Side-chain swaps in a minibinder against an IS4/5 family transposase

The binder covers a helix face and a neighbouring loop on a putative IS4/5 family transposase from Burkholderiaceae. The helix offers a hydrophobic patch with glutamines at one end and arginines at the other, while the loop mixes basic and aromatic side chains.

Target sequence, possibly a single domain: MIKIPLSDDAWMHVEHLFREPQSPRGRPRRAPREILDAILWIQQSGEKWHRLPASFPPQQTCYARYIAWRRSGALERAIELLGTRQCGDGRA

Starting binder, 93 residues: SEMADFFRIIARLARLGRRFEKSGGKSYTLEEFKDDVADLLEEYEGKLSEDNIVTLKMIVSKINDPKPFMRYLRLLLKMGAKAFVRRYGHEFQ

Co-folded model of the target and the binder:
């Protein structure tokens, strides 16, 4: 289970996956780190998106990025990298 | 096809909205309604374009009253996602 919010170290290992040098439009002010925190929280808690705690960015913003990052492969790659750092739980 | 899936999810969402309206939120509660809506969106995430699924999410996340809910779904189906967001997106901020 990945710790949420991500530590600075964990974020540094995946940050490169979310830097988009050619965004089709200006980037919204929402930081990708906070959005990734929300996505991981949903996936690990099993909660539905409408139950995302208000301390995270707005659910529709996080959802839109989740769809985009899932389809681009960035999310899968980030989870793989973060899971490798937590290797040692014995495949349980 | 994607268009068939888009029509289908809108029809299924509208049926949930009518059920919620008919119950007056009593035998079919707002929380049960929102859970069923979330399940439908999850079912269709891989079947719809990004524009369509994100636009549906925008509507379902902000509209808790069944009549406006069903009205926006009809508008979305009629206009398509890009025109809908352009015309109505500000209402969902």
């Amino acid at each position: 289970m990945i710790k949420i919010p991500l530590s600075d170290d964990a974020w540094m290992h995946v940050e490169h996956l979310f830097r988009e040098p050619q965004s089709p439009r200006g980037r919204p002010r929402r930081a990708p780190r906070e959005i990734l925190d929300a996505i991981l929280w949903i996936q690990q808690s099993g909660e539905k998106w409408h139950r995302l705690p208000a301390s995270f960015p707005p659910q529709q913003t996080c959802y839109a990025r989740y769809i985009a990052w899932r389809r681009s492969g960035a999310l899968e790659r980030a989870i793989e990298l973060l899971g490798t750092r937590q290797c040692g739980d014995g495949r349980a | 096809s994607e268009m068939a899936d888009f029509f289908r999810i809108i029809a299924r969402l509208a049926r949930l909205g009518r059920r919620f309206e008919k119950s007056g939120g009593k035998s079919y509660t707002l929380e049960e309604f929102k859970d069923d809506v979330a399940d439908l969106l999850e079912e269709y995430e891989g079947k719809l374009s990004e524009d369509n699924i994100v636009t549906l999410k925008m509507i379902v996340s902000k509209i808790n009253d069944p009549k406006p809910f069903m009205r926006y779904l009809r508008l979305l189906l009629k206009m398509g996602a890009k025109a809908f967001v352009r015309r109505y997106g500000h209402e969902f901020q």

The binder's helix 2 runs from the target loop, K48 to R51, across to target R70 and R71. Its helix 3 lies along the target helix, from Q59 to A68. All structures and binding outcomes here are computed predictions, untested by experiment. Each round makes one swap in the current lead, the best design so far, and is judged against it.

In round 1, the S61N variant is a drop, predicted to bind worse. The serine on binder helix 3 hydrogen bonds to target Q60. Asparagine is also polar but longer, which may spoil that geometry, although the variant cannot be placed reliably enough to tell.

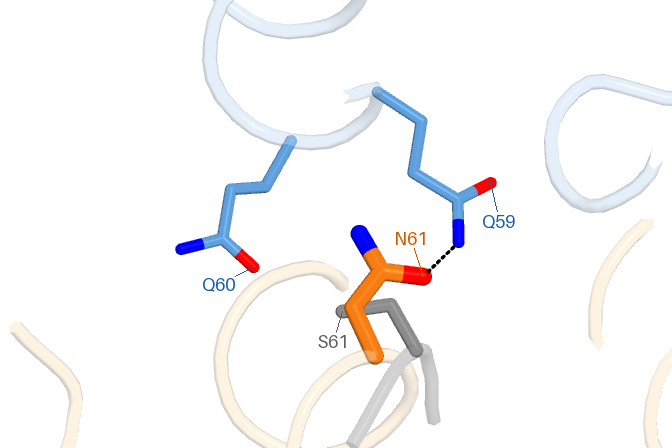
S61N beside target Q59 and Q60, with the old side chain gray, the new one orange and target residues blue. The close-ups each come from a single predicted structure, whose polar contacts are dashed; some don't hold up in repeat predictions, and the text doesn't count them.

Round 2 tries D35P, and in a word, the prediction is worse. The aspartate on binder helix 2 rests against target K48, hydrogen bonds to H50 and forms a salt bridge with R51. With proline, no dependable binding mode emerges. It removes the charge and probably also disturbs the helix.

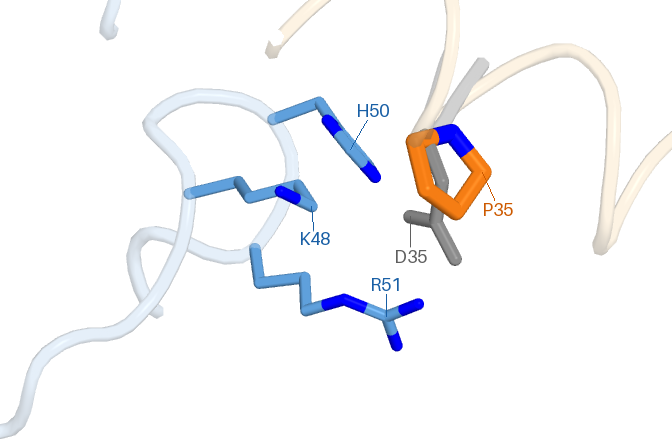
D35P laid onto the earlier design's pose, with target K48, H50 and R51.

Once I53M is introduced in round 3, predicted binding weakens. The isoleucine on binder helix 3 nestles against target Y63 and I67, whereas the methionine variant's placement is uncertain. Both residues are hydrophobic, so isoleucine's compact, branched shape may be what matters.

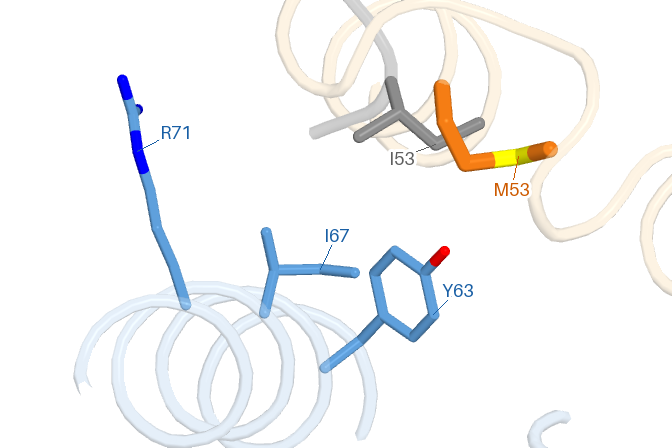
I53M with target Y63, I67 and R71.

Round 4's G46D variant is a keeper, predicted to bind far better. The glycine on binder helix 2 has no lasting contact with the target, but aspartate forms a salt bridge with target R70. Next door, binder E45 shifts its packing from target Y63 to Y66 and loses its hydrogen bond to Y63. An added acid plausibly suits this arginine-rich end of the site. The current lead now carries G46D.

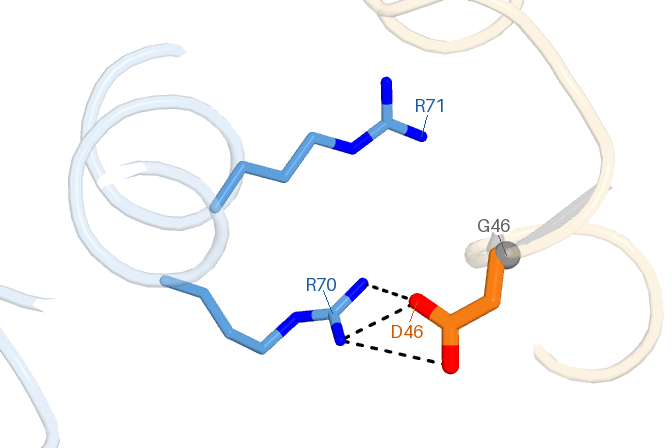
G46D with target R70 and R71.

If I had to sum up the prediction for A38H in round 5, it would be worse. The alanine on binder helix 2 touches target K48. Histidine keeps that contact and reaches target H50, while binder E45 regains its hydrogen bond to target Y63. These added contacts do not explain the decline.

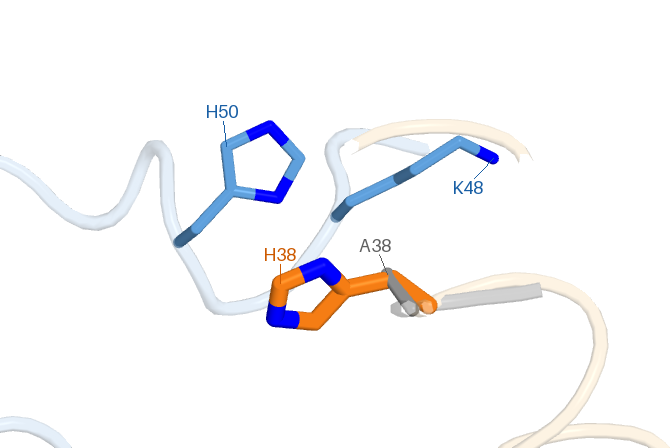
A38H with target K48 and H50.

With E31Q in round 6, the design becomes a much weaker binder in the model. The glutamate on binder helix 2 pairs with target R51, and the glutamine variant has no trustworthy docked position. Because the two side chains are nearly the same size, the missing charge is the likely cause.

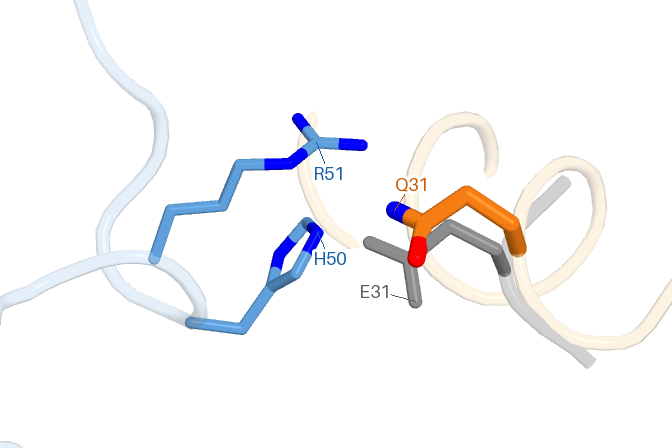
E31Q laid onto the earlier design's pose, with target H50 and R51.

The D35F variant of round 7 is dropped, with far worse predicted binding. A phenyl ring can reproduce neither the aspartate's hydrogen bond to target H50 nor its salt bridge to R51, and the complex becomes uncertain. As with proline, losing the carboxylate seems costly.

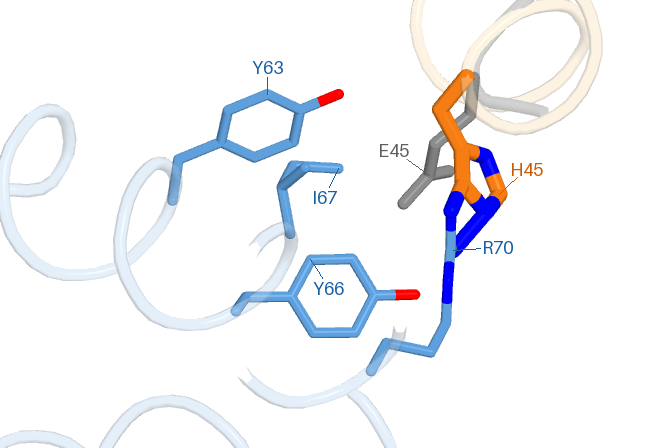
E45H with target Y63, Y66, I67 and R70.



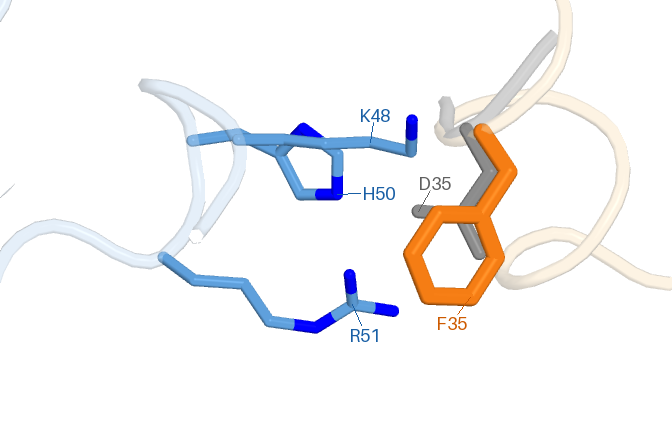
D35F laid onto the earlier design's pose, with target K48, H50 and R51.

To put that order straight, D35F is round 8, and round 7 is E45H, for which the prediction is also far worse. In the current lead, this glutamate on binder helix 2 lies against target Y66, I67 and R70, hydrogen bonds to Y66 and forms a salt bridge with R70, while its backbone bonds to R71. The histidine variant cannot be positioned with confidence, perhaps because a mostly neutral ring is a poor substitute for a flexible acid.

Once I53K goes in for round 9, the binder is expected to be much weaker. Lysine brings a positive charge to where isoleucine meets target Y63 and I67, and no convincing complex results. A hydrophobic patch near arginines is probably an unwelcoming place for it.

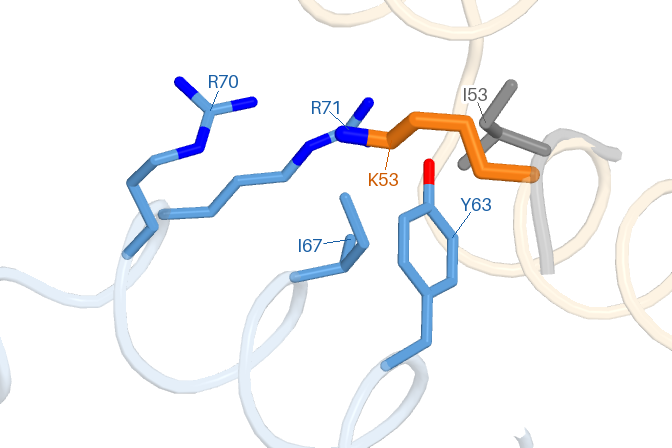
I53K laid onto the earlier design's pose, with target Y63, I67, R70 and R71.

The I53W variant in round 10 is a drop, computed to bind far worse. Isoleucine's fit against target Y63 and I67 gives way to an unreliable arrangement. Tryptophan may be too bulky, which agrees with the earlier hint that hydrophobicity alone is not enough here.

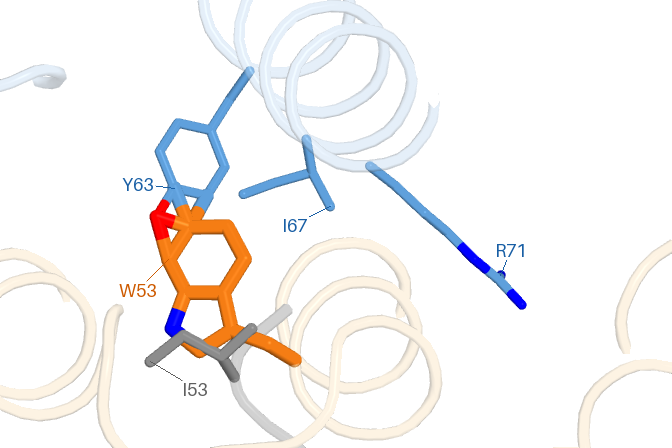
I53W with target Y63, I67 and R71.

For A38S in round 11, the one-word prediction is neutral. Serine touches target K48 just as alanine does, and binder E45 recovers its hydrogen bond to target Y63 without evident benefit. The small hydroxyl seems tolerated but finds no partner, and the current lead keeps alanine.

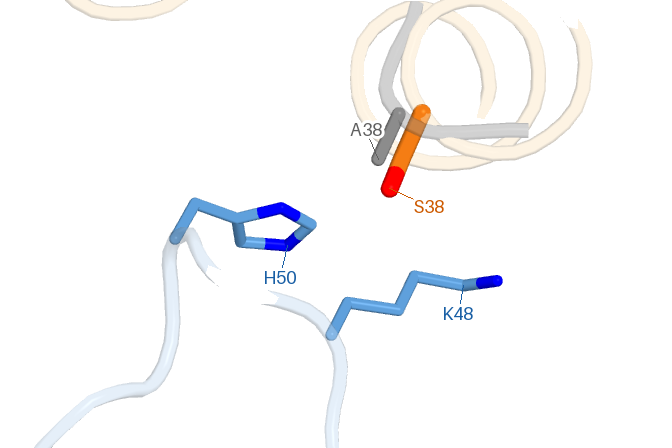
A38S with target K48 and H50.

When round 12 introduces E45F, modelled binding becomes far weaker. Phenylalanine leans on target I67, R70 and R71 and keeps the backbone bond to R71, but loses the glutamate's contacts with Y66 and its salt bridge to R70. Binder D46 also loses its bridge to target R70, and binder E42 picks one up. That exchange apparently cannot replace the original pair of acids.

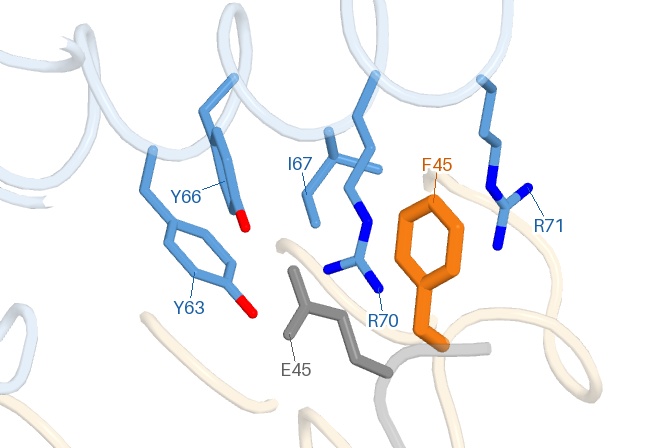
E45F with target Y63, Y66, I67, R70 and R71.

Round 13's E45D variant is set aside, as it is predicted to bind worse. Aspartate retains the salt bridge to target R70 and the contact with I67, but no longer reaches Y66. Binder V54 also slips off target I67. With the charge unchanged, the result suggests that length matters too.

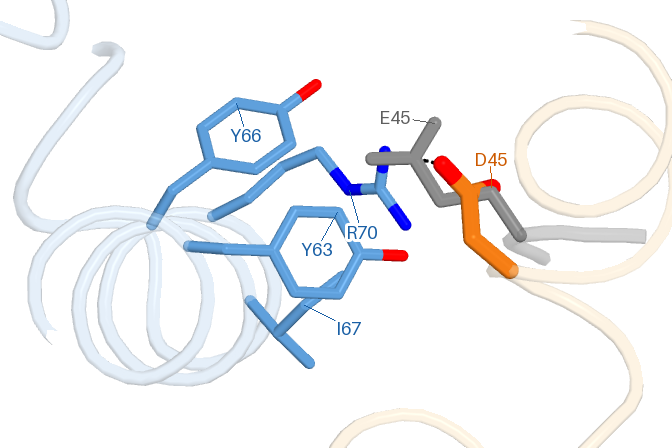
E45D with target Y63, Y66, I67 and R70.

If I had to sum up round 14's A38E in a word, the prediction would be better. Glutamate keeps alanine's contact with target K48, extends to W49 and hydrogen bonds to the backbone of W49 and H50. Binder E45 again bonds to target Y63, but that also happens with histidine and serine at position 38, so the grip on the loop backbone is the likelier explanation. A38E joins G46D in the current lead.

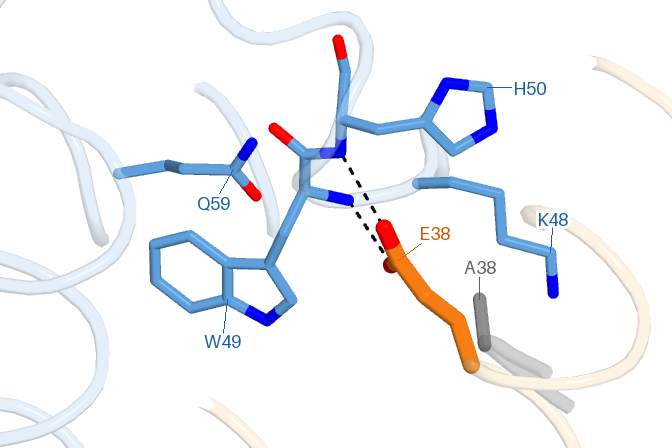
A38E with target K48, W49, H50 and Q59.

Once D35E is introduced in round 15, predicted binding falls sharply. Glutamate still touches target K48 and bonds to H50, but the salt bridge to R51 is gone. Binder S61 also loses a contact that it makes with target Q59 in the current lead. One extra methylene seems enough to put the charge out of register.

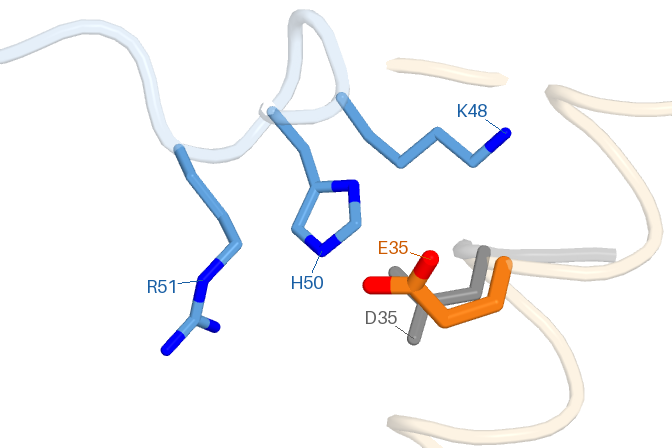
D35E with target K48, H50 and R51.

The E38W variant of round 16 is a drop, expected to bind far worse. Tryptophan covers target K48, W49 and H50 and hydrogen bonds to H50, but gives up the glutamate's bonds to the loop backbone. Binder K34 loses its contact with target H50, and binder D35 loses its hold on target K48 and H50. The large ring probably crowds these neighbours, and new contacts from binder E42 and V54 do not compensate.

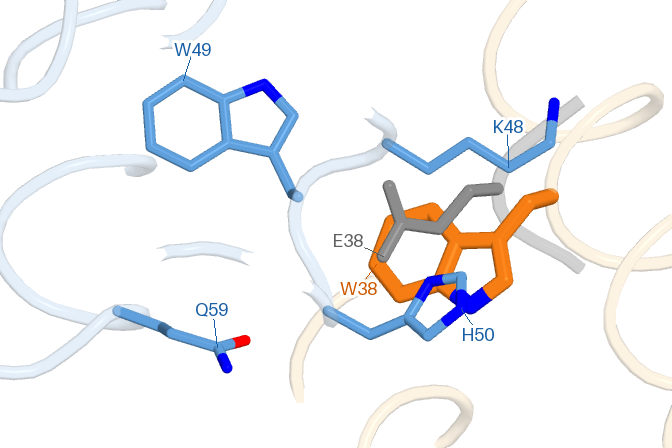
E38W with target K48, W49, H50 and Q59.

Round 17 tries K57F, and the computed verdict, in a word, is better. In the current lead, the lysine on binder helix 3 lies against target W49 and Y63 and hydrogen bonds to Q59. Phenylalanine trades that bond for packing across target W49, Q59, Q60 and Y63, while binder E45 loses its bond to target Y63. A ring likely suits these aromatic neighbours, and removing a positive charge near a basic surface may help. The swap is kept.

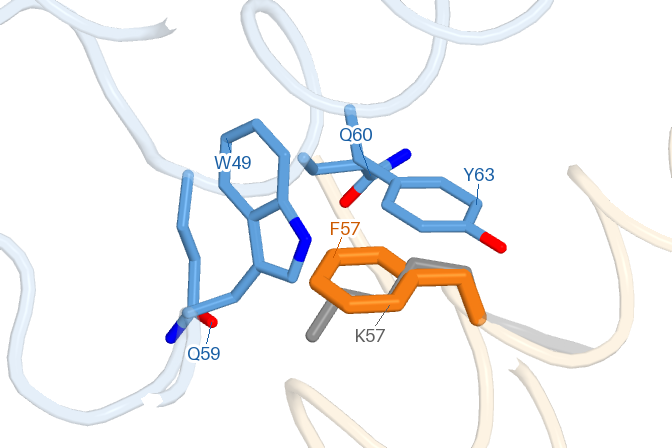
K57F with target W49, Q59, Q60 and Y63.

The best design overall carries A38E/G46D/K57F and is predicted to bind far better than the start, with a confidently modelled interface.

Final sequence: SEMADFFRIIARLARLGRRFEKSGGKSYTLEEFKDDVEDLLEEYEDKLSEDNIVTLFMIVSKINDPKPFMRYLRLLLKMGAKAFVRRYGHEFQ

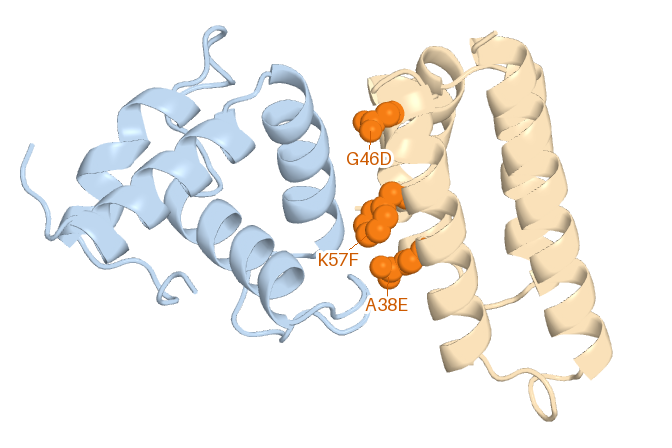
The whole final complex, with the target pale blue, the binder pale orange and the side chains of A38E/G46D/K57F as orange spheres.

Against this target, the predictions favor an acidic helix 2 with each side chain matched to its reach. At the loop, binder E31 and the shorter D35 pair with target R51, while binder E38 bonds to the backbone of target W49 and H50. At the other end, binder E45 and D46 share target R70, with the glutamate long enough to reach target Y66.

On helix 3, they favor well-fitted hydrophobic residues: a branched binder I53 against target Y63 and I67, and an aromatic binder F57 against target W49 and Y63. Serine is preferred to asparagine at binder position 61. The changes to avoid in the binder are removing the charge at 31, 35 or 45, exchanging aspartate and glutamate at 35 or 45, placing a ring at 38, and putting a longer, bulkier or charged side chain at 53.